User: What surface does this minibinder cover on the DNA N-6-adenine-methyltransferase of Haemophilus phage HP1?

Target: MMTKSNTKKSDKDLWATPWWVFHYAEQYFNIKFDLDTCAMEHNTKVKNFITPEQNTLTADWQGRYCWMNPPYSNPLPFVLRAISQSVLHNKTVVMLLNVDGSTKWFDMCVRNAKEIVYITNSRIPFINNETGEETDQNNKPQMLVLFEPKAPYGSLKSSYVSLHEMKEKGMLQ

Starting binder: MIVVVTETSERADEVVELLKEGVKNYLEDNGLEDPDEYRIADVPGVYKVGDEYVILLPGLEDSEEIQEVVDELDEEERASGEERIELIREALES

Computed backbone of the complex, before any changes:
């Protein structure tokens, strides 16, 4: 059977995460990311990265501290992948996801994450890859989800950061 | 976390294949239209603990597809209790 991309061009394929979101995550969790699990050469946050054609759902993750901003059209397999990589392969994974509390993948995050940081008071202004300009077309709030090996079950910590504080701290880098 | 314990590696291999089919079914039922294009080789994990084999499947505790697999296993393989917590810890030792 031929391997083929199951990824369609989506809103996330046209939008990039601002660097200060990534820098905030490194500072807040005290992590230096060594793998970007869902990236292309032009938008990767880490020089070591996995492309859609390499397929993060099946490729060996060659990193210990992993950043994951997955496609948002169907995050479920990516959440499961992050959980399994953390538990079975001793990796720390930080995901950037929409907050969508009634979905099965959100419930997975709540049950399996060590910490969720909710971004409040505004939405991340993703960057249009074609123009380089920030957009206000993001209609959903985001969260950072930390999966860490050996986290005690049922020990989720919920934390909150305003978008403005995130930007201020992430730009200080 | 789903935990299964078997006495032989041959039985562990059988359980792993049943669980992998359950994961495939779960993903298909939940929006992955072509799950064969996404390899799931890292799920579940298998660990030898003493004379037993411990099989761990994280993240799918509320999956009906996985519970159907679990319900068909031998009762002894599905035992719960304080011993399971210690087995999980030993399996995942750092």
């Amino acid at each position: 059977m031929m391997t083929k991309s199951n990824t369609k061009k989506s809103d996330k394929d046209l939008w990039a995460t601002p660097w200060w979101v990534f820098h905030y995550a490194e500072q807040y969790f005290n992590i230096k990311f060594d793998l970007d699990t869902c990236a292309m050469e032009h938008n990767t946050k880490v020089k070591n990265f996995i492309t859609p054609e390499q397929n993060t759902l099946t490729a060996d993750w060659q990193g210990r501290y992993c950043w994951m901003n997955p496609p948002y059209s169907n995050p479920l397999p990516f959440v499961l992948r992050a959980i399994s990589q953390s538990v079975l392969h001793n990796k720390t994974v930080v995901m950037l996801l929409n907050v969508d509390g009634s979905t099965k993948w959100f419930d997975m995050c709540v049950r399996n994450a060590k910490e969720i940081v909710y971004i409040t008071n505004s939405r991340i202004p993703f960057i249009n890859n074609e123009t380089g300009e920030e957009t206000d077309q993001n209609n959903k709030p985001q969260m950072l989800v930390l999966f860490e090996p050996k986290a005690p079950y049922g020990s989720l910590k919920s934390s909150y950061v305003s978008l403005h504080e995130m930007k201020e701290k992430g730009m200080l880098q | 976390m789903i935990v299964v314990v078997t006495e032989t590696s041959e039985r562990a291999d059988e359980v792993v294949e049943l669980l992998k089919e359950g994961v495939k079914n779960y993903l298909e039922d939940n929006g992955l239209e072509d799950p064969d294009e996404y390899r799931i080789a890292d799920v579940p994990g298998v660990y030898k603990v003493g004379d037993e084999y411990v099989i761990l499947l994280p993240g799918l505790e509320d999956s009906e597809e996985i519970q159907e697999v679990v319900d068909e296993l031998d009762e002894e393989e599905r035992a719960s209790g304080e011993e399971r917590i210690e087995l999980i810890r030993e399996a995942l030792e750092s």

Reply: It covers a largely helical face, where the target's nonpolar L76, L80, V87, L88 and M108 lie among the positively charged R81, K104 and R111, beside a loop bearing L57 and T58. All structures and binding effects here come from computation rather than measurement.

User: What do the binder substitutions M1→L, E37→D and R39→T do?

Reply: M1 rests on target V87, while in helix 2, E37 grazes target N55 and R39 meets T58. This mutant is predicted to bind worse. L1 hardly reaches V87, D37 makes a backbone hydrogen bond to target N6, and T39 keeps T58. Binder D42 loses its salt bridge to target R81, a possible cause. The start remains the parent sequence, the best so far and the basis for new substitutions.

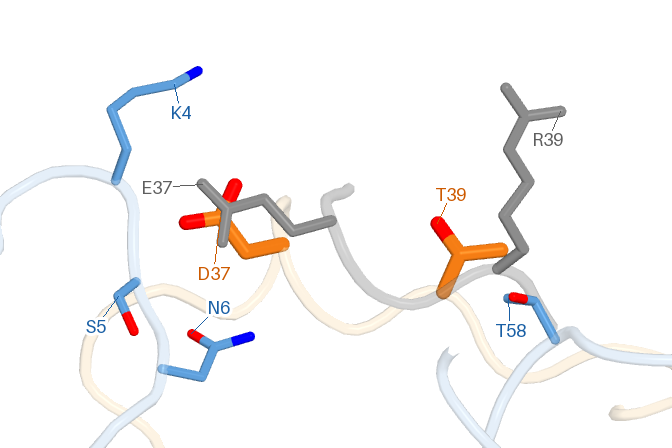
E37→D and R39→T near target K4, S5, N6 and T58, with old side chains gray, new ones orange and target residues blue. Here and below, any dashes link polar atoms that lie close in one sampled model; the text follows the consensus of the predictions, so the two can differ.

User: And N30→E, R39→F and I85→K?

Reply: N30 in helix 1 touches target L76 and hydrogen-bonds to K104, R39 meets target T58, and I85 has no steady partner. Predicted binding is improved, and this becomes the parent sequence. In a shifted pose, E30 forms a salt bridge with K104, F39 keeps T58, and K85 stays free. The charge pair plausibly helps, though no substitution is isolated.

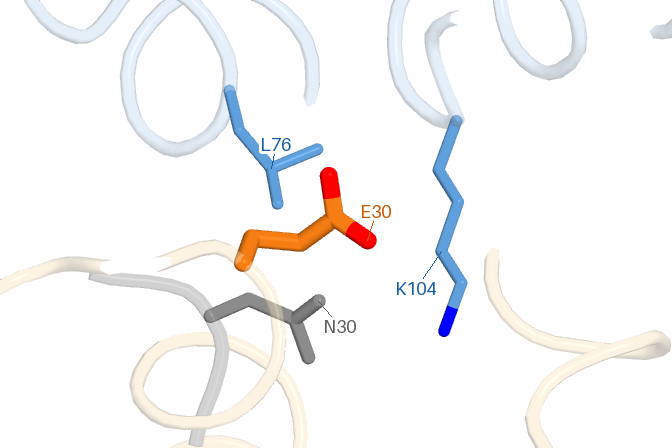
N30→E beside target L76 and K104.

User: What about F39→D, L60→F and I66→G?

Reply: F39 lies against target T58, loop residue L60 against target L80, and I66 is off the interface. The mutant is predicted to bind worse. D39 makes only faint contact, F60 adds target M108, and binder E30 loses its salt bridge. That loss may matter, and glycine may loosen helix 3.

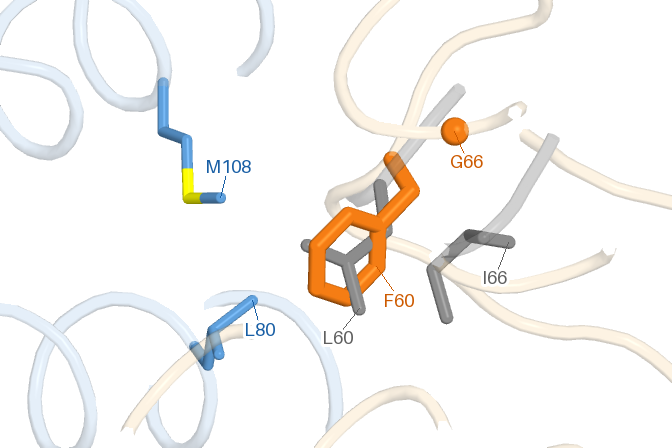
L60→F and I66→G, with target L80 and M108.

User: How do M1→W, E30→I, Y38→T and L60→F fare?

Reply: On the target, M1 touches V87, E30 pairs with K104, Y38 covers L57 and P77, and L60 meets L80. Predicted binding is greatly reduced. The pose shifts, W1 gains target Y153 and N112, T38 moves to target T58, and F60 keeps L80. Losing the charge pair and the tyrosine's packing may outweigh those gains.

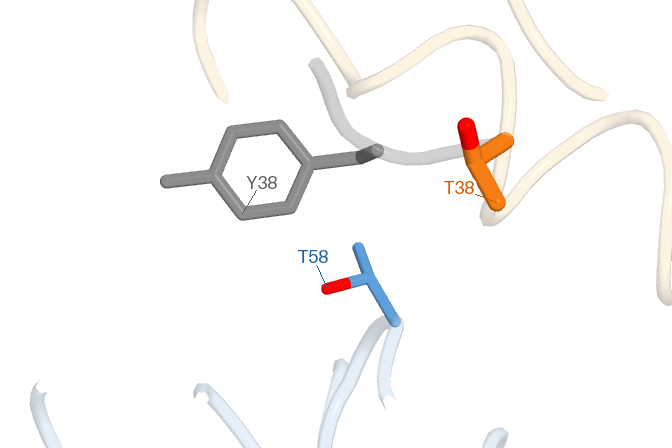
Y38→T near target T58, with the old binder overlaid on the new pose.

User: What follows from L27→V, D42→Q, L60→V and D62→M?

Reply: The leucines touch target L76 and L80, D42 hydrogen-bonds to target H89, and D62 pairs with target R111 near D107. This mutant is predicted to bind far worse. No reliable placement emerges, so contacts cannot explain the result.

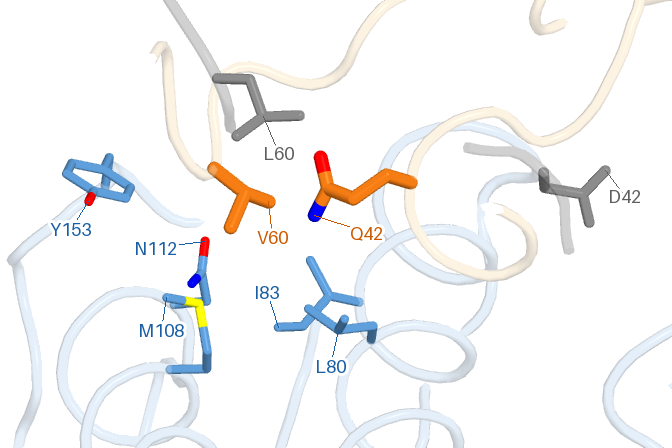
L60→V and D42→Q with target L80, I83, M108, N112 and Y153, the old binder overlaid on the new pose.

User: And Y26→M, A41→L and L56→D?

Reply: Y26 in helix 1 spans target L76, K104 and M108. A41 makes backbone hydrogen bonds to target L57 and R81, and L56 in strand 3 touches target L88. Predicted binding is sharply reduced. The binder shifts, M26 keeps only K104, and L41 loses steady contact. D56 puts a charge against nonpolar L88, probably adding to the cost.

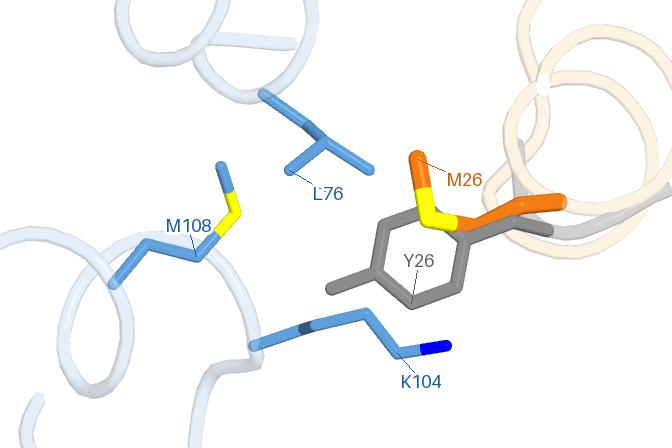
Y26→M beside target L76, K104 and M108.

User: What happens with S9→E, D34→N and V43→L?

Reply: Only V43, in helix 2, reaches the target, brushing L80 and S84. The mutant is predicted to bind better and becomes the parent sequence. L43 settles against S84, and binder D42 gains packing with target R81 and H89. The longer side chain may fill the space better, although E9 and N34 could contribute without steady contacts.

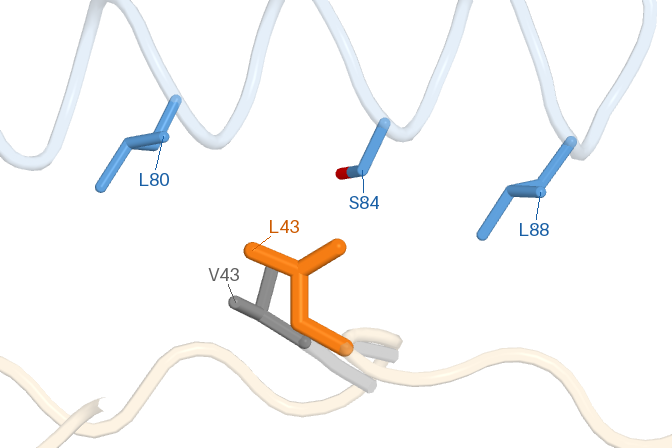
V43→L near target L80, S84 and L88.

User: How about Y26→E, F39→L and L43→H?

Reply: Y26 covers target L76 and M108, F39 now only skims target L57 and T58, and L43 meets target S84. Predicted binding is essentially unchanged, so the parent sequence stays. E26 pairs with target K104, H43 touches target L80, and L39 remains peripheral. The salt bridge may offset the lost ring.

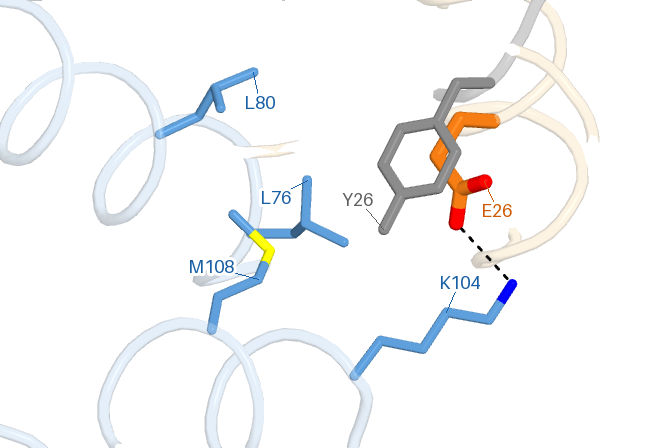
Y26→E among target L76, L80, K104 and M108.

User: And E30→Q, F39→Q and L43→F?

Reply: E30 pairs with target K104, F39 skims the target loop, and L43 touches target S84. The mutant is predicted to bind about equally well and is not kept. Q30 retains packing without the salt bridge, Q39 stays marginal, and F43 spans target L80 and S84. New salt bridges from binder E33 and E37 to target K8 and K4 may compensate.

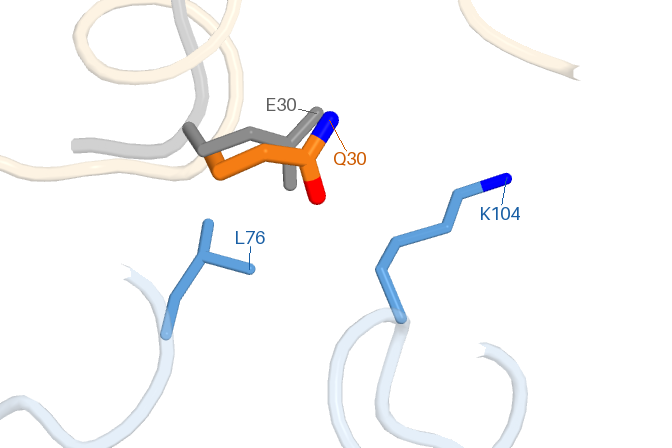
E30→Q beside target L76 and K104.

User: What do L32→Y, F39→I and A41→W do?

Reply: Loop residue L32 touches target P77, while F39 grazes and A41 holds target L57 and T58. Predicted binding is slightly reduced. Y32 adds target N74 and L76, and I39 and W41 preserve the old contacts. Binder D42 loses packing against target R81, but the contacts offer no clear explanation.

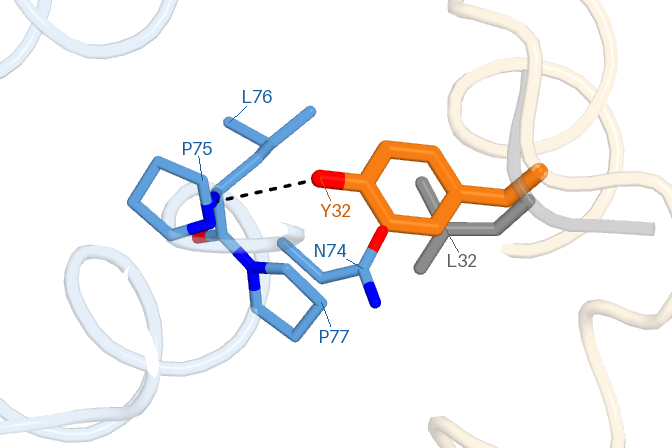
L32→Y near target N74, P75, L76 and P77.

User: What about Y26→V, L43→H and Y47→M?

Reply: Y26 covers target L76 and M108, L43 meets target S84, and Y47 in strand 2 brushes target L88. This mutant is predicted to bind much worse. H43 touches target L80 and S84 and M47 still brushes L88, but V26 scarcely reaches the target, and binder E30 loses its salt bridge. Valine plausibly offers neither a ring's reach nor a compensating charge.

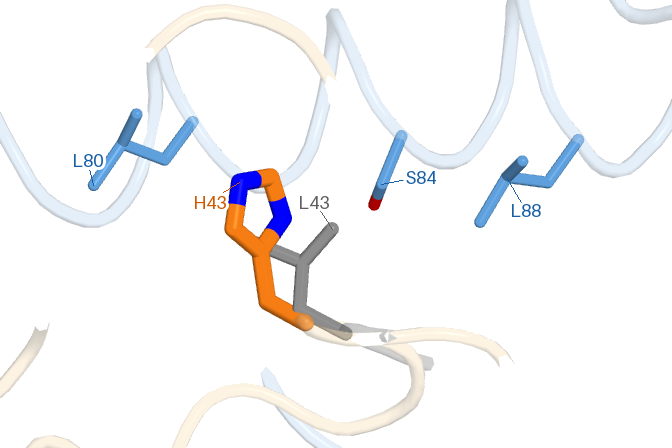
L43→H near target L80, S84 and L88.

User: And F39→D, A41→E and D42→P, all in helix 2?

Reply: F39 skims the target loop and A41 bonds to its backbone at L57. D42 pairs with target R81 and hydrogen-bonds to S84, Q85 and H89. Predicted binding is greatly reduced. D39 and E41 make only glancing contact, and P42 keeps just H89. The polar network is gone, and proline may also distort the helix.

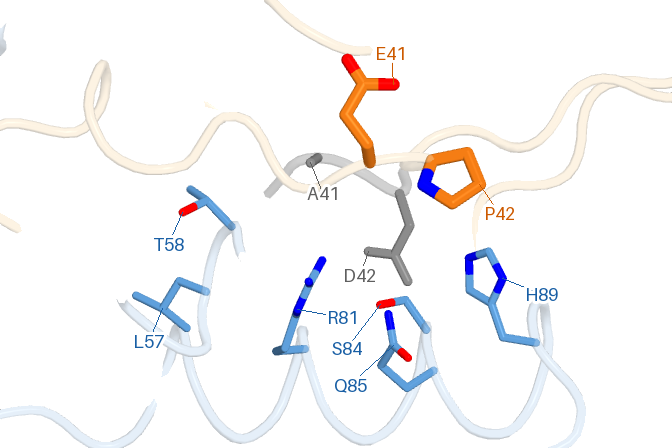
D42→P and A41→E with target L57, T58, R81, S84, Q85 and H89.

User: How do Y26→F, A41→S and D42→Q compare?

Reply: Y26 lies on target L76 and M108, A41 holds the target loop, and D42 pairs with target R81. Predicted binding is about unchanged, leaving the parent sequence in place. F26 keeps L76, and Q42 contacts target Q85 and H89 without the salt bridge. S41 adds hydrogen bonds to target T58 and R81, perhaps making up the difference.

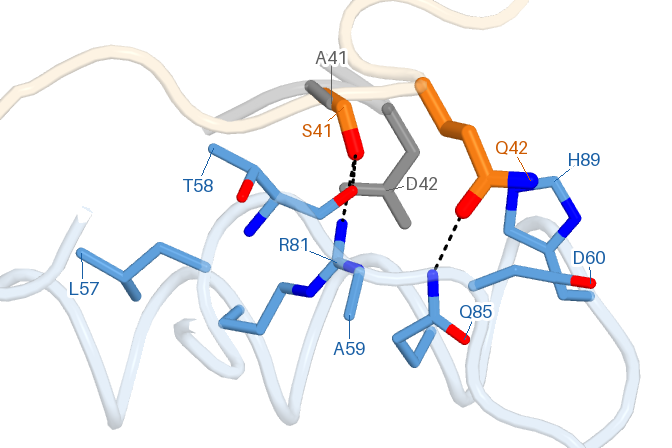
D42→Q and A41→S with target L57, T58, R81, Q85 and H89.

User: What happens with Y26→F, P35→M, P44→M and D62→L?

Reply: Y26 touches target L76 and M108, neither loop proline has a steady partner, and D62 sits near the like-charged target D107. The mutant is predicted to bind slightly better and becomes the parent sequence. On the target, F26 adds K104, M35 reaches P77, M44 grazes L88, and L62 leans on R111. Added packing and relieved repulsion may both help.

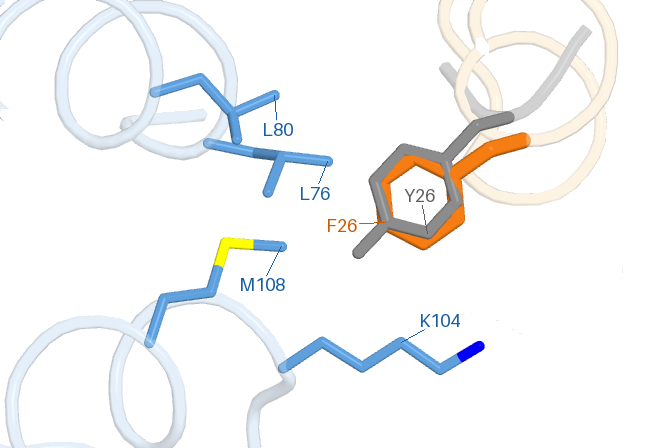
Y26→F among target L76, L80, K104 and M108.

User: And Y38→K, L62→E, V70→I and I88→A?

Reply: Y38 now brushes target T58, L62 rests on target R111, and the other two lack steady contacts. Predicted binding is roughly unchanged, and the parent sequence stays. K38 meets T58, E62 forms a salt bridge with R111, and A88 grazes target Y153. That arginine seems to accept either a nonpolar or an acidic neighbor.

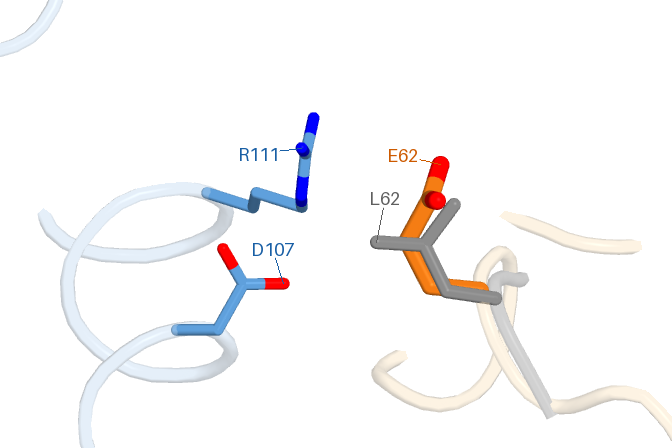
L62→E beside target D107 and R111.

User: What about L32→D, F39→L and G45→F?

Reply: L32 covers target N74, L76 and P77, F39 now lies on target L57 and P77, and G45 in strand 2 skims target L88. This mutant is predicted to bind far worse. D32 keeps only a hydrogen bond to N74, L39 makes faint contact, and F45 presses on L88. Lost packing around P77 is a likely cause, though replacing glycine could also strain the fold.

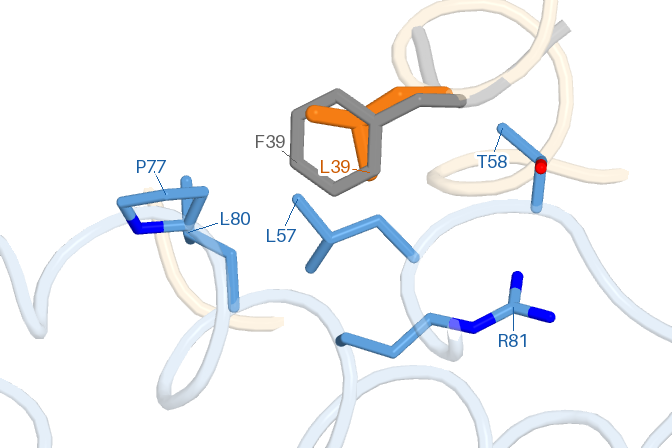
F39→L near target L57, T58, P77, L80 and R81.

User: How do Y47→F, L60→F and L87→E fare?

Reply: Y47 brushes target L88, L60 meets target L80, and L87 in helix 4 has no steady partner. Predicted binding is a little reduced. F60 keeps L80, while F47 and E87 make no lasting contact. Binder M1 and L92 leave target V87 and L88 respectively, which may contribute despite new contacts elsewhere.

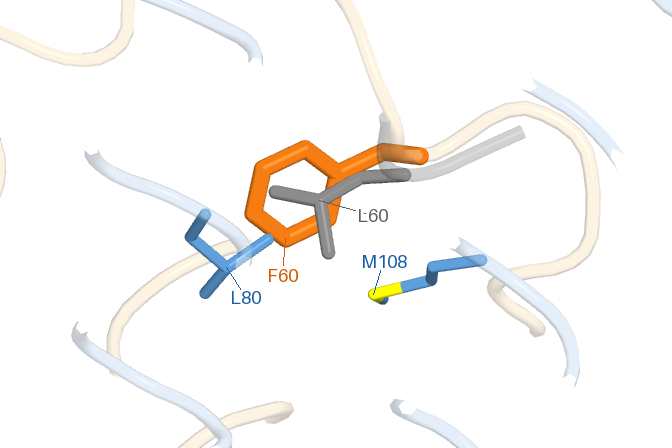
L60→F beside target L80 and M108.

User: And L32→V, P58→H and L60→Y?

Reply: L32 spans target N74, L76 and P77, loop residue P58 nestles among target I83, S84, V87 and L88, and L60 touches target L80. The mutant is predicted to bind much worse. V32 keeps only P77, H58 loses I83 and S84, and Y60 stays on L80. A poorer fit at both patches probably explains it.

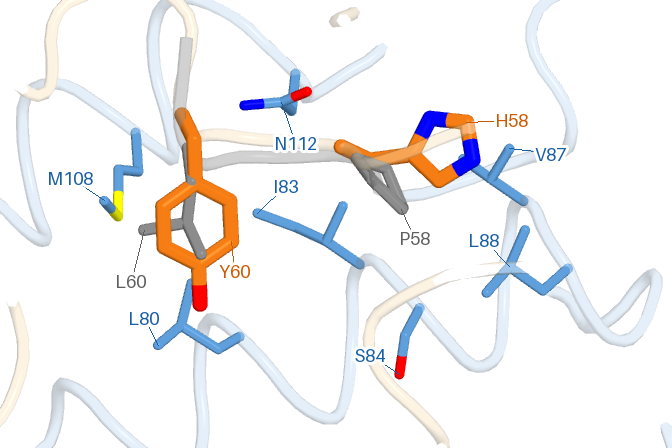
P58→H and L60→Y with target L80, I83, S84, V87, L88 and M108.

User: Which design comes out best overall?

Reply: It is the parent sequence carrying S9→E, Y26→F, N30→E, D34→N, P35→M, R39→F, V43→L, P44→M, D62→L and I85→K. It is predicted to bind far better than the start, with a confidently modelled interface.

Final binder: MIVVVTETEERADEVVELLKEGVKNFLEDEGLENMDEYFIADLMGVYKVGDEYVILLPGLELSEEIQEVVDELDEEERASGEERKELIREALES

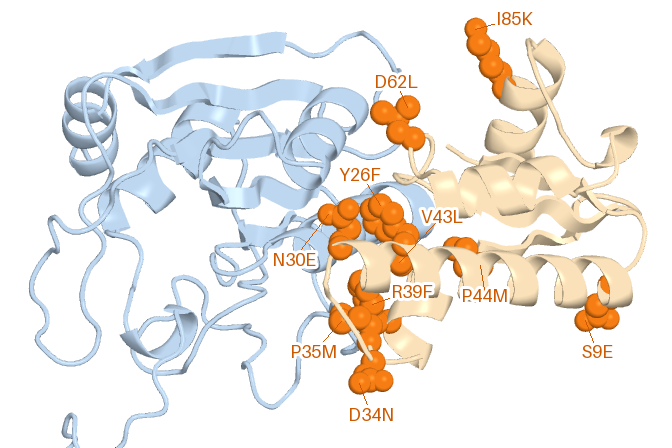
The whole final complex, with the target pale blue, the binder pale orange and side chains that differ from the start as orange spheres.

User: What does this target want from a binder?

Reply: The predictions favor nonpolar cover over its helices. Binder F26 lies on target L76 and M108, and binder L32, M35 and F39 gather around target P77. Binder L43 and L60 meet target L80, while the binder's compact P58 and nonpolar L56 cover target L88. Acidic side chains at binder 30 and 42 suit target K104 and R81, although glutamine is tolerated at either alongside other substitutions. Binder 41 is best left able to bond to the backbone of target L57, and binder 62 can offer leucine or glutamate to target R111.

The predictions disfavor mutants with aspartate at binder 32, 39 or 56, valine or methionine at 26, proline at 42, histidine at 58, or any tested replacement of L60. Because the substitutions come in groups, each of these preferences is an inference.